Researcher: The target is a YceI-like lipid/polyisoprenoid-binding domain protein from Cytophagales: MKKFSLIILAVLFAFSAVQAQKKKAKNGKSTLFSHTAAEDIKAESNSVTSLLNTATGDLIFVVPVQTYKFKKSLMQKHFNQSRFMDSKNHPKIKFKGKITNLSAVNFSKDGKYNVNVSGNITIRGTTKPQNTTATLTVKGGTVKGYSSFTVKNIGQFGVGKPKNRKKKGNVADNIDCKVWVTYK

The starting minibinder is: QSKYDFDAILSSEDDEAGREERLDRLWNLALNMMDSDGDSDSEEEERVLRYTIKVLDEDDEEEQ

Predicted structure:
Amino acid sequence: MKKFSLIILAVLFAFSAVQAQKKKAKNGKSTLFSHTAAEDIKAESNSVTSLLNTATGDLIFVVPVQTYKFKKSLMQKHFNQSRFMDSKNHPKIKFKGKITNLSAVNFSKDGKYNVNVSGNITIRGTTKPQNTTATLTVKGGTVKGYSSFTVKNIGQFGVGKPKNRKKKGNVADNIDCKVWVTYK
Amino acid sequence: QSKYDFDAILSSEDDEAGREERLDRLWNLALNMMDSDGDSDSEEEERVLRYTIKVLDEDDEEEQ
């Protein structure tokens, strides 16, 4: 009797722990920065969605391109135009990846953990490898993620083809990105 | 027309095992949609994310 009860209880705990491993982040923040000789270019979205499996380290991010806001409406219009992000045809930036040093993170213990994330980013319909480091802050069962990274050579995604051979089309080759998410 | 059969995805029993089966299906769909762009119905992909989050929120008794 007691052995069977302990076995059933252990199975139930294991099952519950597996399902509690799937976490979501809603309304995460993402910023984009592009430095040029003339001015800083920056945009912000507050519509980042992320899913994280804390047992496997699998994660995704999705950002609707049209949720990136610029201070100047002309810059926002250009960002969404077909020669740049083409957001009508490519409405989302997507990332699928994995935390590669998951054993360094104890999601049951408050603390700050440095993690490596390896995966693929899809921008304007083109998928390329993207690796980054991130900080996971565990506090009171909440997991907050932060990453700062650069997407290099954005032309590889078809973004920002200038009409005048680069002279006036000073398109940033790189975009500096920051992402803040809270998983619950 | 729909790429995803949401009636089948959401048709499981209304108990804990059925909820977990729905979550597993939605979770795997969410992962799989990251492998495609441009050819997929963006509204259906948003629905996959929304339903996945909704099932996860149903476990969260801390709704305020």
């Amino acid at each position: 009797m007691k052995k069977f009860s302990l076995i059933i209880l252990a199975v139930l705990f294991a099952f519950s722990a597996v399902q509690a491993q799937k976490k979501k982040a809603k309304n995460g923040k993402s910023t984009l920065f592009s430095h040029t000789a003339a001015e800083d270019i920056k945009a912000e979205s507050n519509s980042v969605t992320s899913l994280l499996n804390t047992a496997t380290g699998d994660l995704i991010f999705v950002v609707p391109v049209q949720t990136y806001k610029f201070k100047k409406s002309l810059m926002q219009k250009h960002f969404n135009q077909s020669r740049f992000m083409d957001s009508k045809n490519h409405p989302k930036i997507k990332f699928k990846g994995k935390i590669t040093n998951l054993s360094a993170v104890n999601f049951s213990k408050d603390g700050k953990y440095n993690v490596n994330v390896s995966g693929n980013i899809t921008i304007r319909g083109t998928t390329k490898p993207q690796n980054t480091t991130a900080t996971l802050t565990v506090k009171g069962g909440t997991v907050k993620g932060y990453s700062s990274f650069t997407v290099k050579n954005i032309g590889q995604f078809g973004v920002g083809k200038p009409k005048n051979r680069k002279k006036k089309g000073n398109v940033a080759d790189n975009i500096d990105c920051k992402v803040w998410v809270t998983y619950k | 027309q729909s790429k995803y059969d949401f009636d089948a995805i959401l048709s499981s029993e209304d108990d804990e095992a059925g909820r977990e089966e729905r979550l597993d299906r939605l979770w795997n769909l969410a992962l799989n949609m990251m492998d495609s762009d441009g050819d997929s119905d963006s509204e259906e992909e948003e629905r996959v994310l929304r339903y996945t989050i909704k099932v996860l929120d149903e476990d969260d008794e801390e709704e305020q």

Where does it sit?

Modeller: Its second and third helices lie across the target's strands, covering hydrophobic Leu51, Ile60 and Val62. Around these stand the target's Lys22, Lys24, Lys26, Lys92, Lys94 and Lys96, with a helix bearing Phe15 and Gln19 at one edge. All structures and outcomes here are computed, without experimental confirmation.

Researcher: Can I order E20D with L56R without worrying about losing binding?

Modeller: No, binding likely drops sharply. In the starting template, Glu20 rests on the target's Phe15, and Leu56 on its Lys22 and Lys24. The variant has no reliable placement. Arginine may be repelled by those lysines, though the shortened residue 20 could contribute.

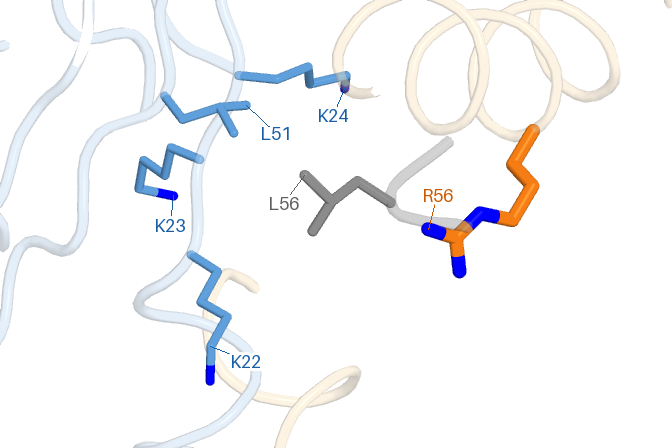
L56R overlaid on the template's pose near target Lys22 and Lys24, with the old side chain gray, the new orange and target residues blue. Only one of the repeated predictions is pictured each time, with dashes for its possible hydrogen bonds; the text follows the consensus of the predictions, so the two can differ.

Researcher: Would L23E with W27D be considered affinity-maturing?

Modeller: No, predicted affinity erodes badly, with no convincing complex. Leu23 lies against the target's Lys22, while Trp27 spans its Lys22, Leu51, Leu52 and Asn53. Acids might seem suited to lysine, but probably cannot replace that broad nonpolar surface.

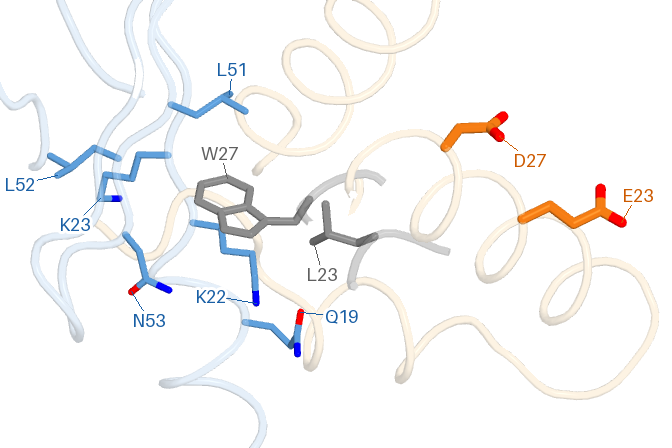
W27D and L23E overlaid on the template's pose near target Lys22, Leu51, Leu52 and Asn53.

Researcher: Does binding survive E20M, W27Q, M34L and I53Y intact?

Modeller: No, it is predicted to weaken greatly, leaving the docking uncertain. Besides altering residue 20 and removing Trp27's ring, this replaces Met34, which lies across the target's Ile60, Val62, Lys94 and Lys96, and Ile53, against its Lys24 and Lys26. No single mutation can be blamed.

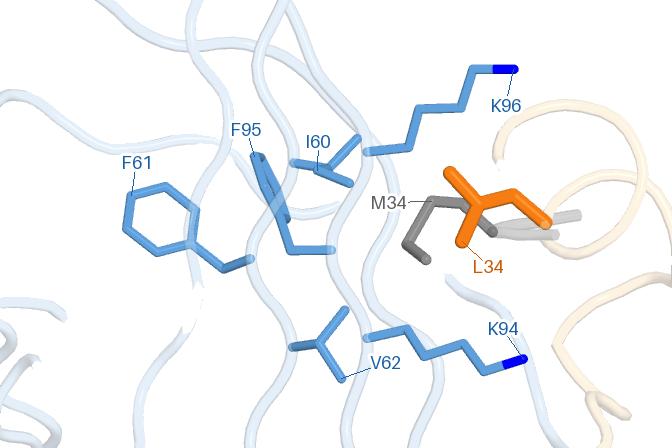
M34L overlaid on the template's pose near target Ile60, Val62, Lys94 and Lys96.

Researcher: After M34G and I53M, how well does this binder bind?

Modeller: Probably far less well, and no dependable pose emerges. Glycine strips away the side chain covering the target's Ile60 and Val62 and can destabilize a helix. That seems likelier to matter than the hydrophobic swap at 53, but they aren't separated.

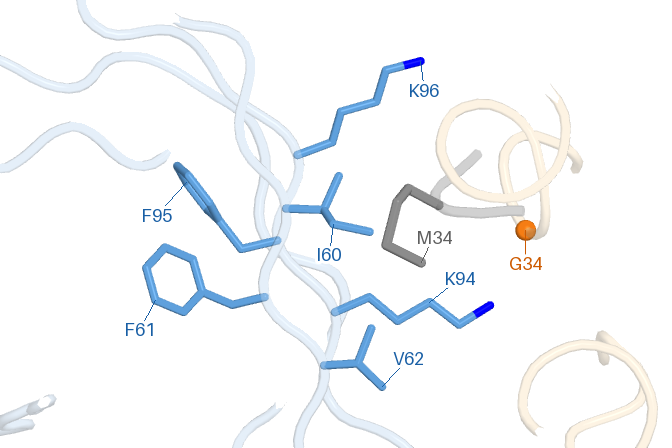
M34G overlaid on the template's pose near target Ile60 and Val62.

Researcher: So if I introduce E20P, D24H, D37G and E45I, does binding go down?

Modeller: Yes, the prediction drops steeply, with no trustworthy arrangement. The acids that pair with the target's Lys22 and Lys94, Asp24 and Glu45, disappear, as does loop residue Asp37's side chain near its Gly125. Proline may also distort the binder's second helix.

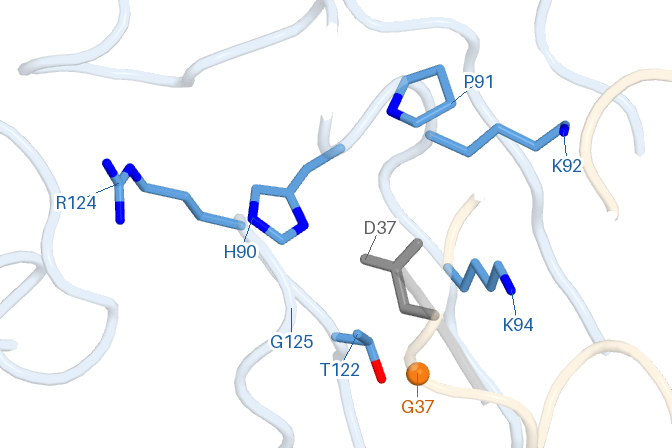
D37G overlaid on the template's pose near target Thr122, Arg124 and Gly125.

Researcher: Is binding worse or better with E20K, D24R, A30P and D57P?

Modeller: Much worse, as modelled, and the binder cannot be placed reliably. Arg24 brings positive charge toward the target's Lys22, and Pro57 removes the acid bridging its Lys24 and Lys26. Prolines in both contacting helices plausibly damage the fold too.

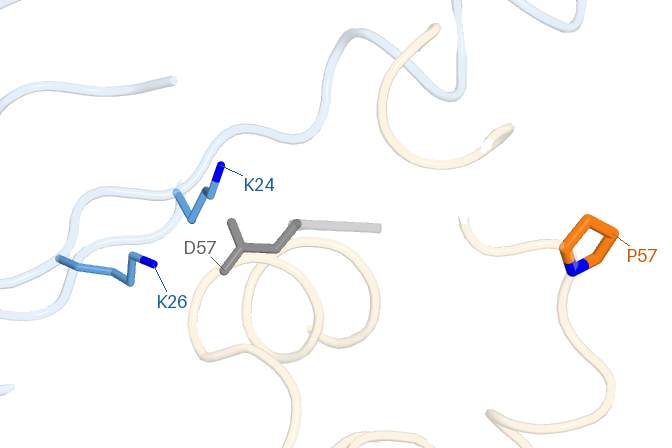
D57P overlaid on the template's pose beside target Lys24 and Lys26.

Researcher: Can I order S42D with D57E without risking binding?

Modeller: Yes, binding should hold steady. Asp42 keeps serine's backbone hydrogen bond to the target's Lys92, turns the side-chain hydrogen bond into a salt bridge, and touches its Pro91. Glu57 still pairs with the target's Lys26 but loses Lys24. Gains and losses may cancel; the template stays.

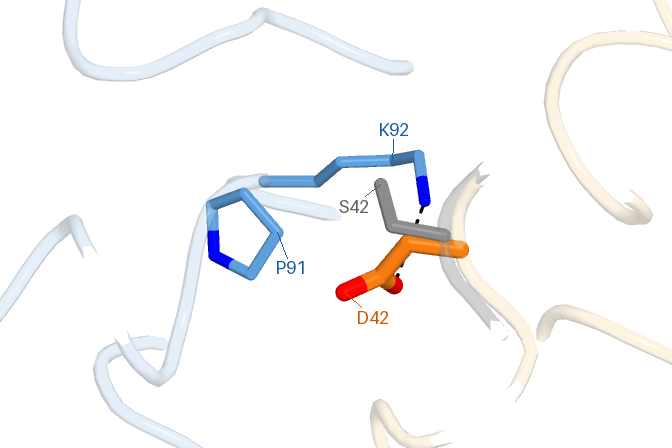
S42D beside target Pro91 and Lys92.

Researcher: Would E20R with E46D count as affinity-maturing?

Modeller: Yes, predicted affinity improves, and this becomes the template. Glu46 only brushes the target's Lys92, whereas the shorter Asp46 forms a salt bridge with it. Arg20 gives up the target's Phe15 and merely grazes Val18. The new bridge is the more visible explanation, though neither mutation is tested alone.

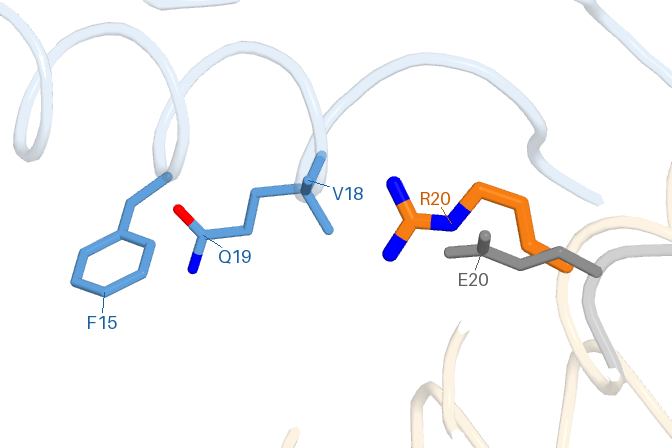
E20R near target Phe15, Val18 and Gln19.

Researcher: Does binding survive R20F, D37T, D57Q and E63K intact?

Modeller: Yes, it is expected to stay about level, so the template is unchanged. Phe20 settles against the target's Phe15 and Val18, while Thr37 and Lys63 make only glancing contact. Gln57 touches the target's Lys24 but forfeits both salt bridges, and Asp24's bridge also goes. Added packing may offset the lost charge pairs.

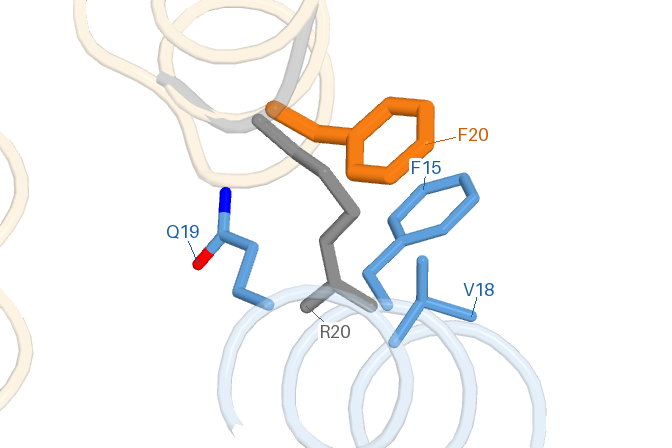
R20F near target Phe15, Val18 and Gln19.

Researcher: After W27D and D60E, how well does it bind?

Modeller: Probably much less well; no credible pose remains. Glu60 keeps the charge that pairs Asp60 with the target's Lys24, so suspicion falls on removing Trp27 from the target's Leu51 patch. Every variant lacking that tryptophan so far fares badly, although always with other mutations.

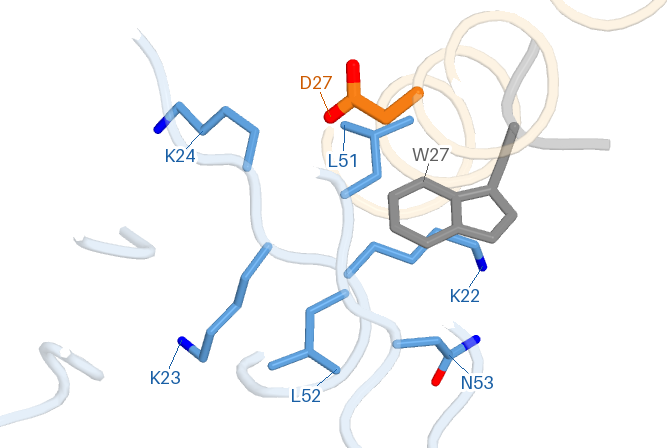
W27D overlaid on the template's pose near target Lys22, Leu51, Leu52 and Asn53.

Researcher: So if I introduce D24N, E45Q, Y51E and D59V, does binding go down?

Modeller: No, predicted binding goes up, and all four carry forward. Asn24 surrenders the bridge to the target's Lys22, and Gln45 those to its Lys92 and Lys94, so these pairs look dispensable. Position 51 stays out of contact, but Val59 now reaches the target's Gln19.

Elsewhere, Leu31 gains packing on the target's Ile60 and Asp39 hydrogen-bonds to its His90, while Met33 loses a backbone bond to its Lys94. The new contacts may outweigh the losses.

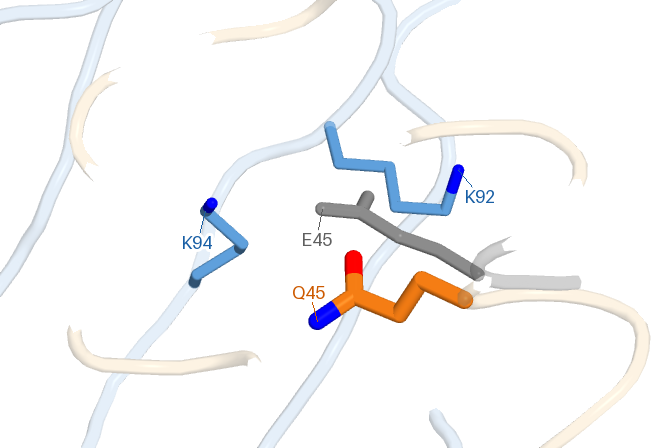
E45Q beside target Lys92 and Lys94.

Researcher: Is binding worse or better with A30E and E63M?

Modeller: Far worse by prediction, with no settled binding mode. Ala30 sits just clear of the target's Leu51 and Ile60, so glutamate would probably force bulk and charge into a hydrophobic space. Glu63 only skims the target's Gln19, making it the weaker suspect.

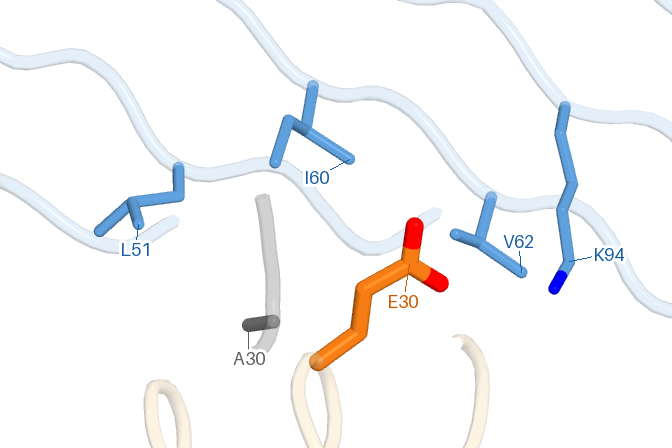
A30E near target Leu51, Ile60 and Val62.

Researcher: Can I order D39Y with D57W without worrying about binding?

Modeller: No, binding likely falls a long way, and the placement becomes unreliable. Asp39 hydrogen-bonds to the target's His90 and nestles against Pro91; Asp57 bridges its Lys24 and Lys26. Since the variant with Gln57 holds up without those bridges, aromatic bulk or the lost His90 contact may be responsible.

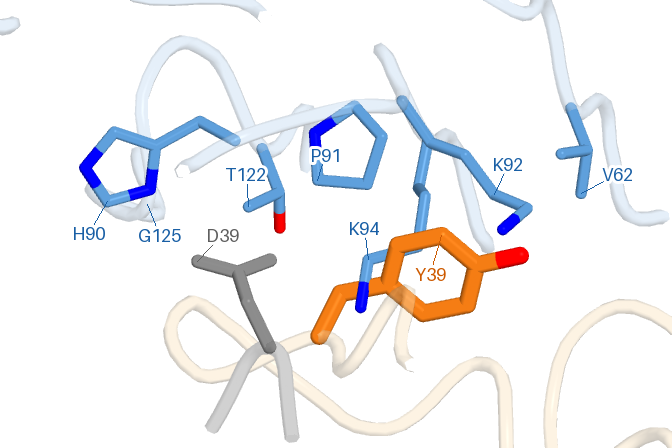
D39Y overlaid on the template's pose near target His90 and Pro91.

Researcher: Would M33R with I53E mature affinity?

Modeller: No, computed affinity erodes severely, and the binder docks differently. Glu53 bridges to the target's Lys24 and touches Lys22 and Leu51, replacing isoleucine's packing on Lys24 and Lys26. Arg33 loses methionine's faint contact with the target's Lys94. A new salt bridge evidently doesn't make up for the rearrangement.

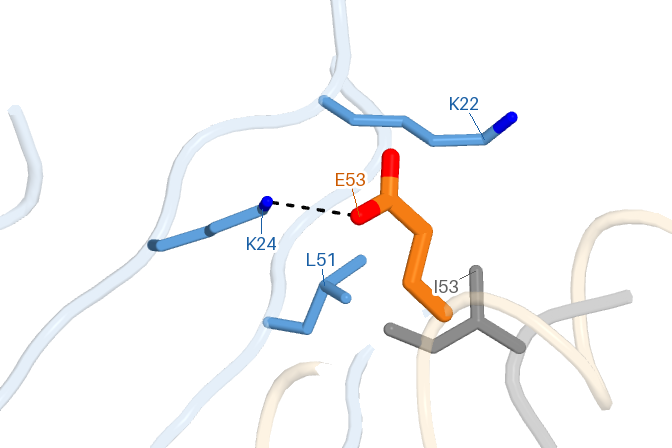
I53E near target Lys22, Lys24 and Leu51, with the template overlaid on the new pose.

Researcher: Does binding survive V59I and E62A intact?

Modeller: Yes, and it is predicted to improve, making this the template. Ile59 keeps valine's contact with the target's Gln19, with one more carbon; position 62 has no lasting contact either way. Leu49 gains packing on the target's Thr49, and Thr52 on its Leu51, suggesting that the third helix seats more snugly.

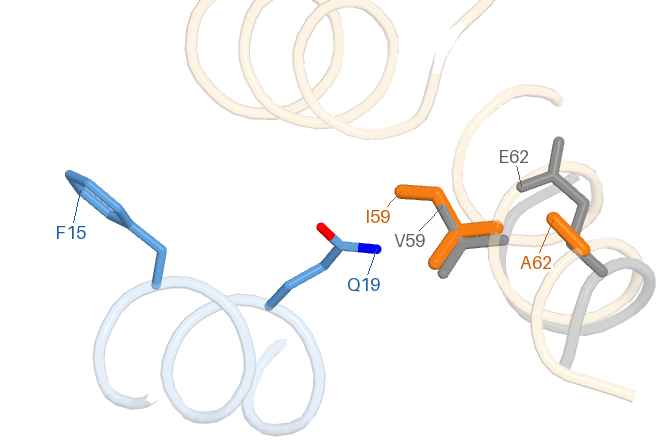
V59I and E62A, with target Phe15 and Gln19.

Researcher: After R20E and I59E, how well does it bind?

Modeller: Probably less well, so the template stays. Arg20 by now lies along the target's Phe15, Ser16 and Gln19; Glu20 retains only Gln19. Glu59 loses isoleucine's contact altogether. Asn24 gains a hydrogen bond to the target's Lys22, apparently too little to offset the thinner packing.

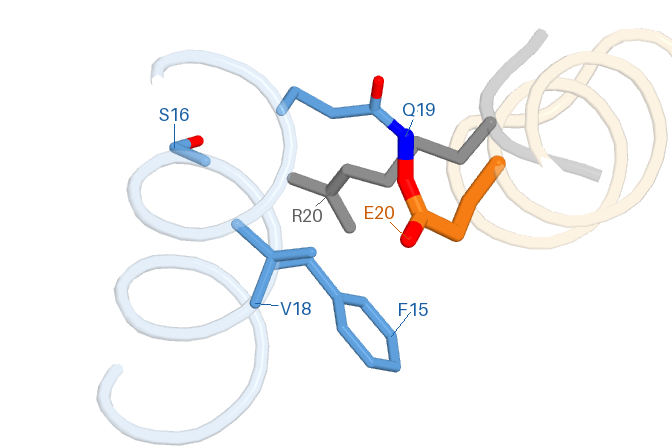
R20E near target Phe15, Ser16 and Gln19.

Researcher: Which design comes out best?

Modeller: The one carrying E20R, D24N, E45Q, E46D, Y51E, D59I and E62A. Its interface is confidently modelled, and it is predicted to bind far better than the start: QSKYDFDAILSSEDDEAGRRERLNRLWNLALNMMDSDGDSDSEEQDRVLRETIKVLDEIDEAEQ

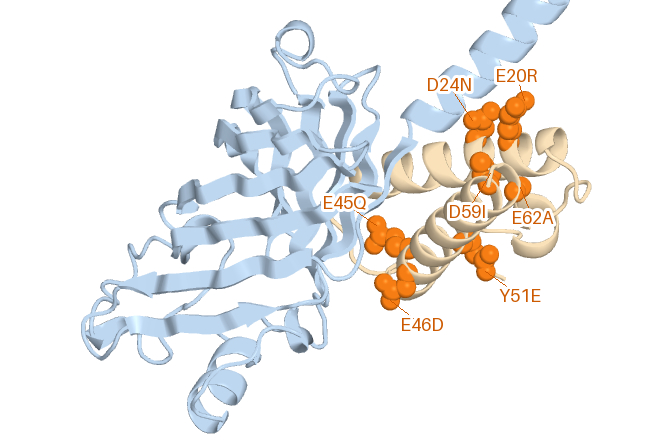
The final complex, with the target pale blue, the binder pale orange and side chains differing from the start as orange spheres.

Researcher: What does this target want from a binder?

Modeller: The predictions favor a nonpolar center: Trp27 over the target's Leu51, Met34 and Leu31 against its Ile60, Leu49 on its Val62, and a small residue at 30. Leu23, Ile53 and Leu56 supply hydrophobic packing against the target's lysine side chains.

Around that, they favor acids at 35, 46, 57 and 60 facing the target's lysines, and Asp39 at its His90, while 24 and 45 can be neutral. The target's helix appears to suit arginine or phenylalanine at 20 and a branched hydrophobic residue at 59.

Because the mutations come in groups, individual preferences remain inferences. Still, the predictions argue against helix prolines, glycine at 34, paired aromatics at 39 and 57, and trading hydrophobic packing for charge, even beside so many lysines.